The starting design was a 63-residue minibinder directed at a bacterial orotate phosphoribosyltransferase.

Target sequence: MTKEEVLDILGRTGAILNGHFLLSSGLHSDKYIQCALTLQYPKYAAWFARAIADKFRTEMITVVLSPALGGIVLGQEVAKAVGARAIFTEREEGKMVLRRGFTLDKNDRVLVVEDVITTGSTVEELINLVKENGARLIGVASIVDRSTEKLSFKDRFEYLVKIPLKNYTEDKCPLCKEGIPLVKLGSRGLK

Starting design: QSYDFDEFELVKARDAFYNSGDAALKEELSKLTKKELYKKLKDAKDNSEYLFYNAVLNFYHLD

Co-folded model of the target and the binder:
């Protein structure tokens, strides 16, 4: 899949919006991203998962690990595409843990998968869990890389498209300077 | 100037534009650049006009 094909699918499903947005942080941005709006369509989830799987096809991945809830759908589809089992972490008292009887051991070759990566902090927690269980981390994959600075992890990272988060204080926002009206996204989510 | 739209209103506007049957209008609007569409957003007179041109922007110019 090309970057343009990925962007087209994300846009057609409403997962990327261009404009002038007020983020919850109080910063301004020209983009808003919610991959769940694409991943609700199994055909698109499967296409993205195949594209990710192709980047790792020689690695003999045994487990795809993703964070609940946002990573589960993509993680399942990637696991299907690479011929692995899919497991996920849940947050329990602030810590990412394996529940439901999921296990990792020294024979596992693990791919960590999330839909969007910004700082890498969530992924870093999953990487640490893989290593603490004695399993081998093969790498990290996502649909979207939003990072603008150095990620918190150094392991292999593959992505389908890079869309850096450009954000600004009000006084430095180029869209404010151009007079583009600000959209204050409400509290209601698209679901 | 600011608006209090949620992401649902923006997505619905884009879907409505996508599903419209006015092929001649769509062809005309496809010729607008991203810069021209941001100017349409700046010059929008009301909520409906803003949502319409935001839908055009998000239909043709995702990058």
């Amino acid at each position: 899949m090309t970057k343009e094909e990925v962007l087209d699918i994300l846009g057609r499903t409403g997962a990327i919006l261009n404009g002038h947005f007020l983020l919850s942080s109080g910063l301004h941005s020209d983009k808003y991203i919610q991959c769940a709006l694409t991943l609700q369509y199994p055909k698109y989830a499967a296409w993205f998962a195949r594209a990710i799987a192709d980047k790792f096809r020689t690695e003999m991945i045994t487990v795809v690990l993703s964070p609940a809830l946002g990573g589960i759908v993509l993680g399942q589809e990637v696991a299907k595409a690479v011929g692995a089992r899919a497991i996920f972490t849940e947050r329990e008292e602030g810590k990412m843990v394996l529940r439901r009887g999921f296990t990792l051991d020294k024979n596992d070759r693990v791919l960590v998968v999330e839909d969007v990566i910004t700082t890498g902090s969530t992924v870093e927690e999953l990487i640490n869990l893989v290593k603490e269980n004695g399993a081998r981390l093969i790498g990290v994959a996502s649909i979207v890389d939003r990072s603008t600075e150095k990620l918190s992890f150094k392991d292999r990272f593959e992505y389908l498209v890079k869309i850096p988060l450009k954000n600004y204080t009000e006084d430095k926002c180029p869209l404010c300077k151009e007079g583009i009206p600000l959209v204050k996204l409400g509290s209601r989510g698209l679901k | 100037q600011s608006y209090d739209f949620d992401e649902f209103e923006l997505v619905k506007a884009r879907d409505a534009f996508y599903n419209s049957g006015d092929a001649a209008l769509k062809e005309e609007l496809s010729k607008l650049t991203k810069k021209e569409l941001y100017k349409k957003l700046k010059d929008a007179k009301d909520n409906s006009e803003y949502l319409f041109y935001n839908a055009v922007l998000n239909f043709y110019h995702l990058d």

The binder's N-terminal strand paired with the target's backbone along Leu182 to Gly186. Its first helix lay against target Gly11, Gly14, Leu17 and Phe21, while later helices reached target Asn18, Gly19 and the stretch from Glu178 to Val183. All structures and binding changes described here were computed, and none was observed experimentally. Each variant was compared with the reference, the best design up to that point.

## Variant 1: E7S/K42H

E7S/K42H was predicted to diminish binding. Binder Glu7 had only grazed the target, and Lys42 had hydrogen-bonded to the backbone of target Glu178. The variant had no reliable pose, so its contacts could not explain the loss.

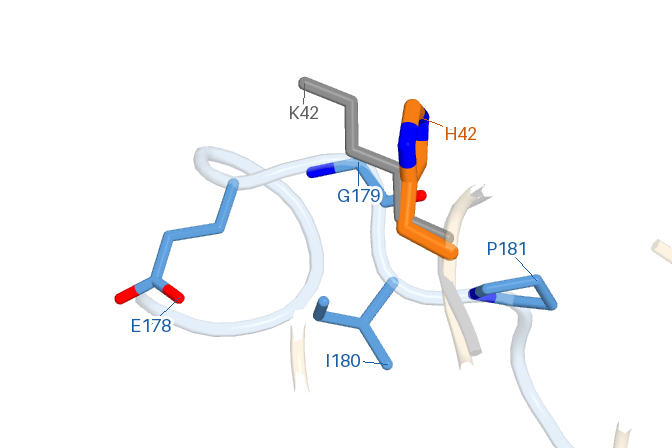
K42H overlaid on the earlier pose near target Glu178 to Pro181, with the old side chain gray, the new one orange and target residues blue. Only one of the repeated predictions is pictured each time, with dashes for its possible hydrogen bonds; the discussion ignores those that don't recur across predictions.

## Variant 2: F5W/F8D/K34L

F5W/F8D/K34L came out far behind in the prediction. Binder Phe5 had rested on target Val183, Phe8 had made no lasting contact, and Lys34 had sat near the like-charged target Lys31. Any relief from removing that charge was not enough, and the placement became uncertain.

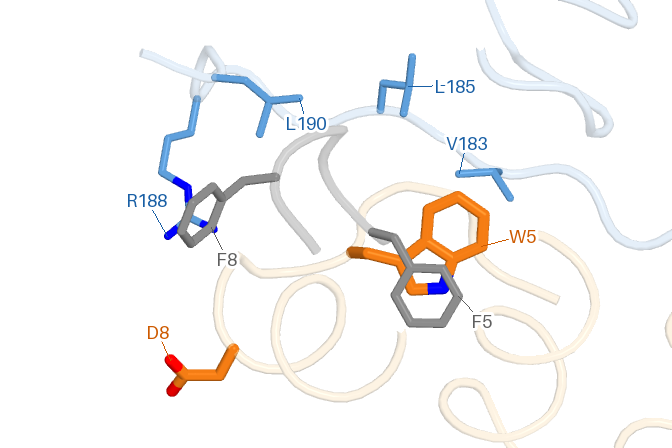
F5W and F8D overlaid on the earlier pose, with target Val183, Leu185 and Arg188.

## Variant 3: R14Q/L41V

With R14Q/L41V, predicted binding was much weaker. Binder Arg14 had hydrogen-bonded to the backbone of target Gly11 and Arg12, whereas Leu41 only brushed target Pro181. The shorter, neutral glutamine was the likelier cause, though no dependable pose emerged to support this.

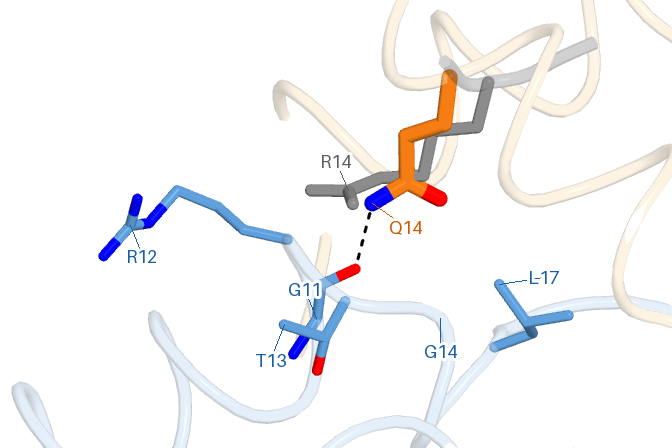
R14Q beside target Gly11 to Gly14 and Leu17.

## Variant 4: D6E/L10Q/N58D

D6E/L10Q/N58D scored far below the reference. Binder Asp6 had formed a salt bridge with target Arg188, Leu10 had lain against target Leu17 and Phe21, and Asn58 had hydrogen-bonded to the target Asn18 backbone. Glutamine suits a hydrophobic patch poorly, and aspartate lacks asparagine's amide donor, but the pose was uncertain and neither effect was isolated.

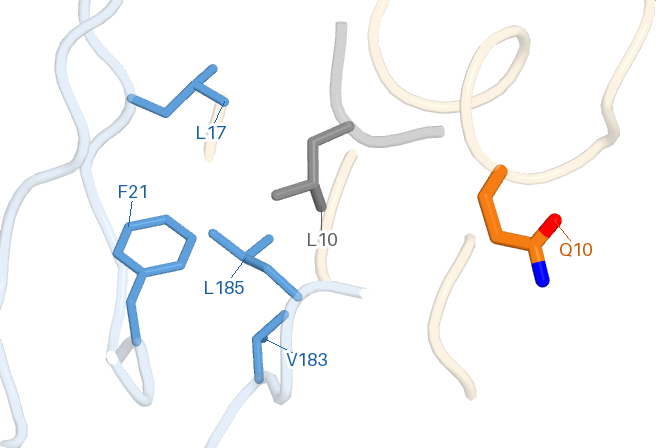
L10Q overlaid on the earlier pose, among target Leu17, Phe21, Val183 and Leu185.

## Variant 5: F5V

F5V was predicted to weaken binding. Binder Phe5 had covered target Val183 and made a backbone hydrogen bond to target Gly186. The variant could not be placed reliably. Valine favors strands, so the loss of the ring's surface seemed the more plausible cost.

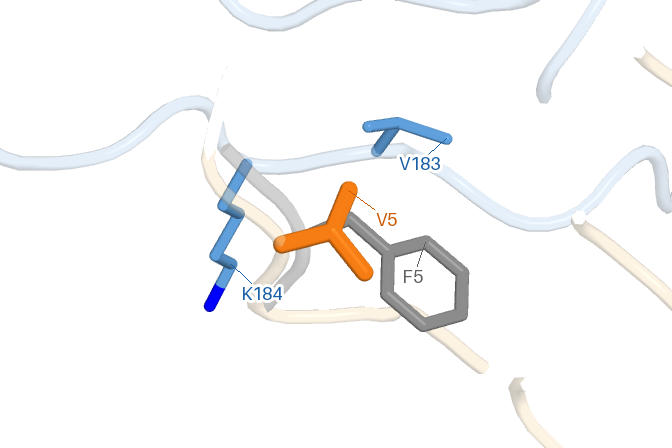
F5V next to target Val183 and Lys184.

## Variant 6: Q1E/E9R/L62A

Q1E/E9R/L62A fell behind in the prediction. Binder Gln1 had leaned on target Pro181, Glu9 had skimmed target Arg188, and Leu62 had covered target Gly11. Charge reversal near an arginine or the loss of leucine's bulk could have mattered, but no trustworthy pose was available.

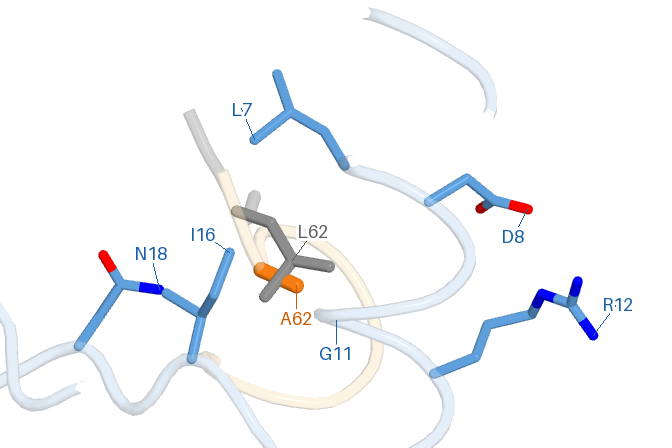
L62A near target Leu7, Gly11, Ile16 and Asn18.

## Variant 7: R14E

R14E alone was predicted to diminish binding sharply, and it left the pose unresolved. Glutamate cannot donate hydrogen bonds to backbone carbonyls, as binder Arg14 probably did at target Gly11 and Arg12. This suggested that the position needed arginine's reach or its donor groups.

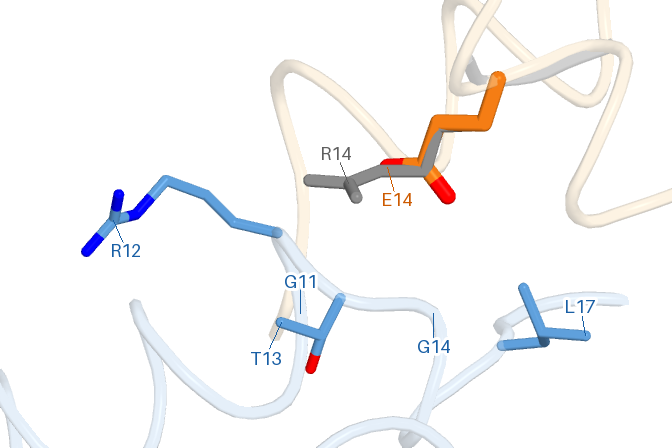
R14E facing target Gly11 to Gly14 and Leu17.

## Variant 8: D6T/H61F

D6T/H61F was predicted to boost binding and became the reference. Binder Thr6 gave up the salt bridge to target Arg188, which was evidently dispensable in this combination. Phe61 kept the backbone hydrogen bond to target Asn18, and binder Asn58 gained a further bond to that residue. The contacts did not reveal which substitution helped.

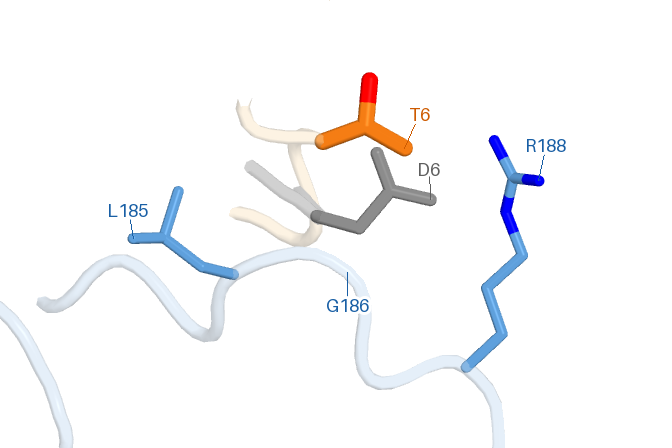
D6T alongside target Leu185, Gly186 and Arg188.

## Variant 9: D15E/N54F/D63A

D15E/N54F/D63A scored above the reference and replaced it. At binder position 54, a hydrogen bond to the target Asn18 backbone gave way to an aromatic ring against target Leu17 and Phe21. Ala63 settled on target Leu7, and Glu15 made no persistent contact. Binder Phe5 gained a backbone bond to target Lys184, while Leu10 left target Phe21 and Val11 left target Gly14. Better hydrophobic coverage may have helped, although no substitution was tested alone.

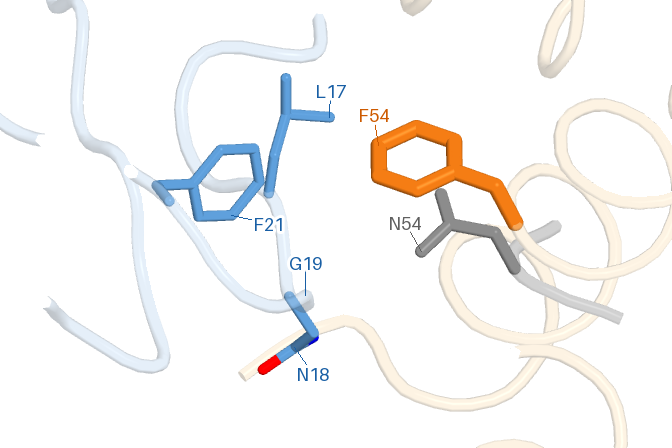
N54F with target Leu17, Asn18, Gly19 and Phe21.

## Variant 10: D4H/L41K/K42E

Predicted binding was far weaker for D4H/L41K/K42E, which had no credible pose. Binder Asp4 and Leu41 had made only glancing contacts, but Lys42 had bonded to the backbone of target Glu178. Glutamate there might have been repelled, and Lys41 might have disturbed the binder's own packing.

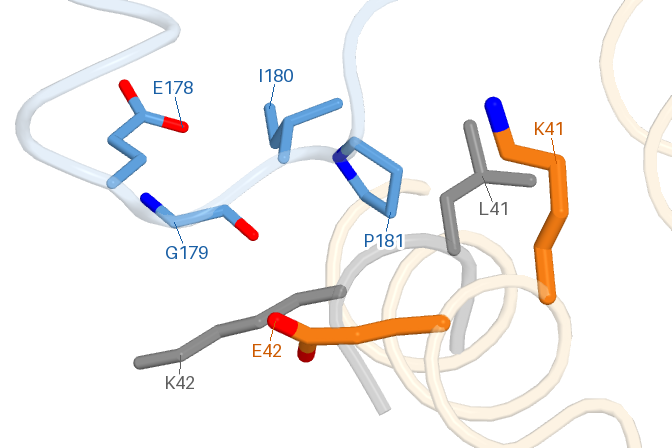
K42E and L41K by target Glu178 to Pro181.

## Variant 11: D4N/Y18K/K42R

D4N/Y18K/K42R came out ahead in the prediction and was carried forward. Binder Arg42 lay along target Gly179 and Ile180, without lysine's bond to target Glu178. Asn4 still only grazed target Lys184, and Lys18 stayed clear of the target. Elsewhere, binder Glu7 gained a hydrogen bond to target Gln34, Tyr50 gained one to the target Pro181 backbone, and Val11 met target Leu37. The benefit could not be assigned to one substitution.

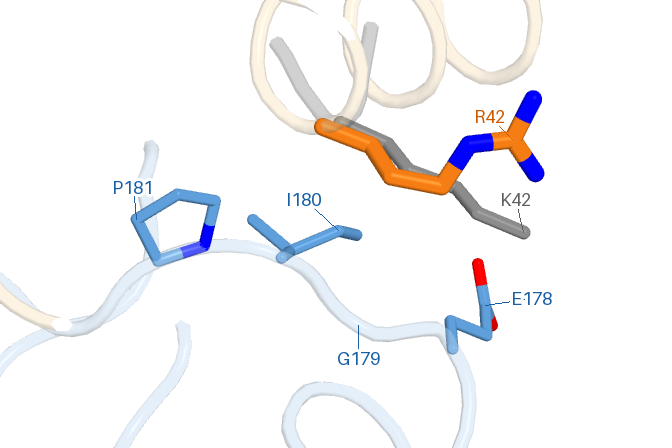
K42R beside target Glu178 to Pro181.

## Variant 12: N4Y/F5W/Y38H

N4Y/F5W/Y38H scored well below the reference. Binder Tyr4 added packing against target Lys184 and Leu190, and Trp5 preserved phenylalanine's contacts. His38 bonded to target Glu178 and still touched Ile180, but lost tyrosine's hold on target Gly19 and Leu175. The shorter ring may have failed to span these loops, though the other substitutions could also have contributed.

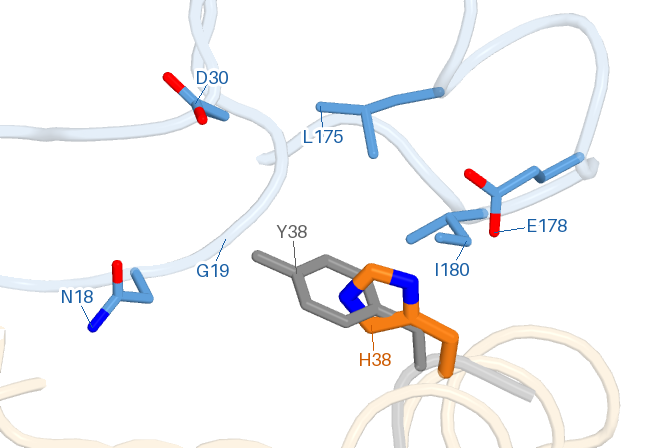
Y38H among target Gly19, Leu175, Glu178 and Ile180.

## Variant 13: Y50F

Y50F left predicted binding essentially unchanged, and the reference stayed. Binder Phe50 still rested on target Pro181 and Val183 but lacked the hydroxyl that had bonded to the Pro181 backbone. The ring apparently did most of the work.

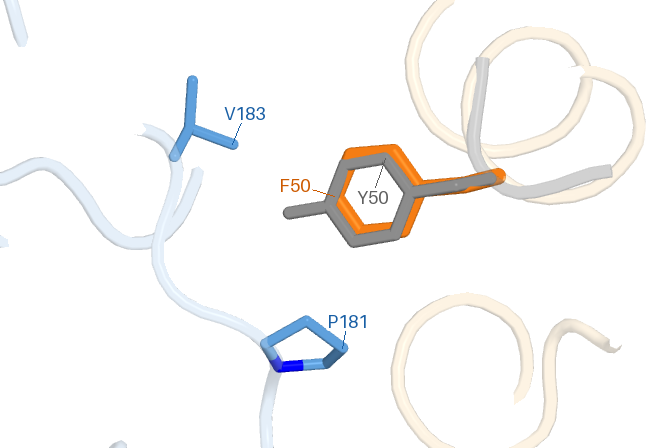
Y50F against target Pro181 and Val183.

## Variant 14: Y3G/F61R/L62N

Y3G/F61R/L62N was predicted to diminish binding greatly. Binder Gly3 lost tyrosine's contact with target Pro181 and its backbone bond to target Lys184, and Gln1 let go of the target Leu182 backbone. Arg61 kept the bond to target Asn18, and Asn62 added one to target Gly11. Flexible glycine probably frayed the strand pairing, although it was not tested alone.

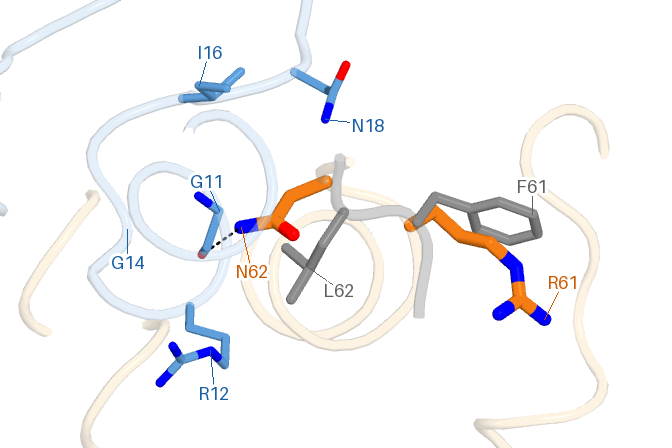
L62N and F61R near target Gly11, Ile16 and Asn18.

## Variant 15: E9L/R14K

E9L/R14K finished far behind in the prediction, without a settled pose. Binder Glu9 had made no stable contact, while Arg14 had bonded to the target Gly11 backbone. Since lysine kept the positive charge, the result hinted that the guanidinium group itself mattered, though E9L may have shared the cost.

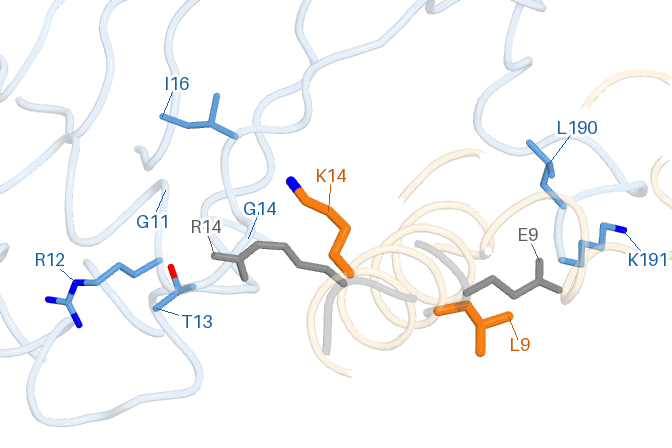
R14K and E9L with target Gly11 to Gly14, Leu190 and Lys191.

## Variant 16: T6I/L10K/K34Y

For T6I/L10K/K34Y, predicted binding was much weaker and the placement unreliable. Binder Thr6 had been peripheral, Leu10 had nestled against target Leu17 and Leu185, and Lys34 had hydrogen-bonded to target Asn18. Burying a charge among leucines could have been costly, as could losing that bond.

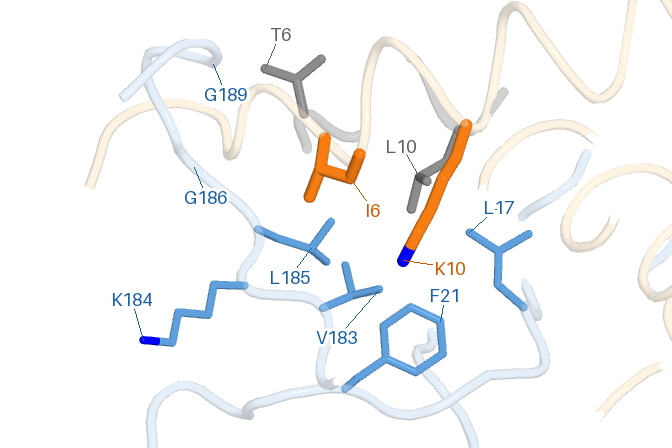
L10K and T6I overlaid on the earlier pose, with target Leu17, Phe21 and Val183 to Gly186.

## Variant 17: V11A

V11A was predicted to boost binding and became the reference. Binder Ala11 dropped valine's contact with target Leu37, and Arg14 replaced Leu10 against target Leu17. These contacts did not readily explain the gain. Alanine's stronger preference for helices, or its smaller size, may have helped the helix settle.

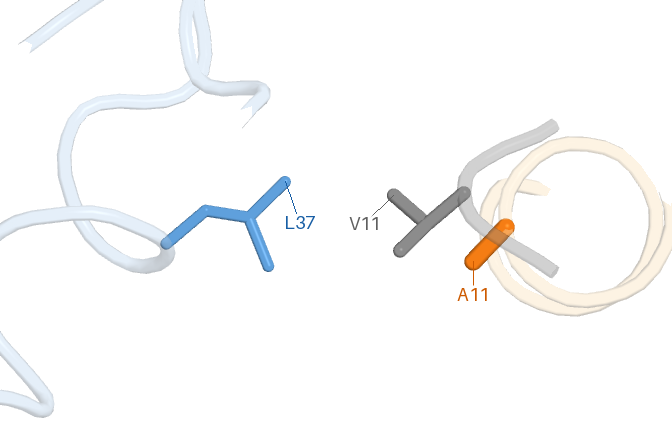
V11A near target Leu37.

## Variant 18: E7V

E7V scored below the reference. Binder Glu7 had hydrogen-bonded to target Tyr32 and Gln34, whereas Val7 could only rest against target Tyr32 and Leu185. Nonpolar contact apparently did not compensate for those bonds.

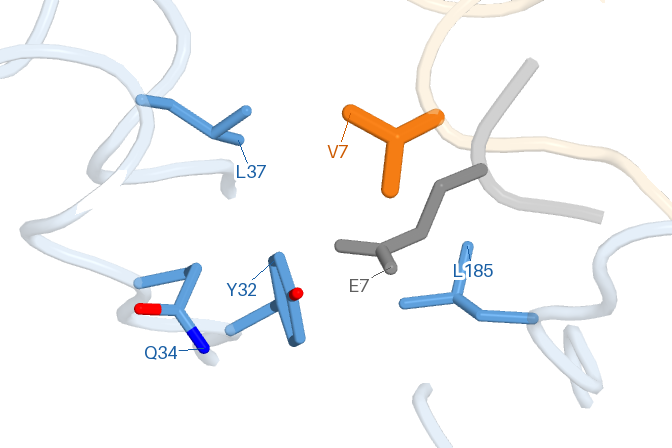
E7V among target Tyr32, Gln34, Leu37 and Leu185.

## The final design and the target's preferences

Variant 17 was the best overall, with a confidently modelled interface and far stronger predicted binding than the start. It carried D4N/D6T/V11A/D15E/Y18K/K42R/N54F/H61F/D63A.

Final design: QSYNFTEFELAKAREAFKNSGDAALKEELSKLTKKELYKKLRDAKDNSEYLFYFAVLNFYFLA

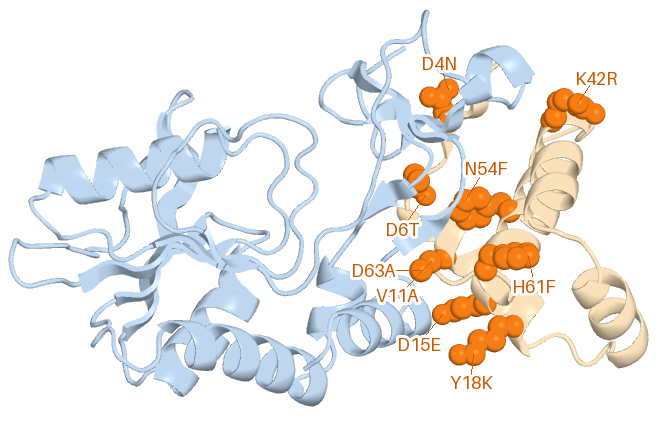
The final complex, with the target pale blue, the binder pale orange and side chains that differ from the start as orange spheres.

The predictions favored an intact binder strand paired with target Leu182 to Lys184, with Tyr3 on target Pro181 and Phe5 on target Val183. Either tyrosine or phenylalanine served at binder position 50 on the same patch. In the first helix, single substitutions supported Glu7 for bonding to target Tyr32 and Gln34, a small alanine at 11, and arginine over glutamate at 14.

Evidence from combined substitutions was less certain. It favored binder Leu10 and Phe54 on the hydrophobic surface formed by target Leu17, Phe21 and Leu185, Tyr38 bridging target Gly19 and Ile180, and a long basic side chain at 42. It also favored keeping binder Lys34 and Asn58 as hydrogen-bonding partners for target Asn18.

The changes to avoid, according to the predictions, were replacing binder Arg14, shrinking Phe5 and making position 7 nonpolar. More tentatively, they included glycine at 3, tryptophan at 5, a polar or charged residue at 10, histidine at 38 and an acid at 42.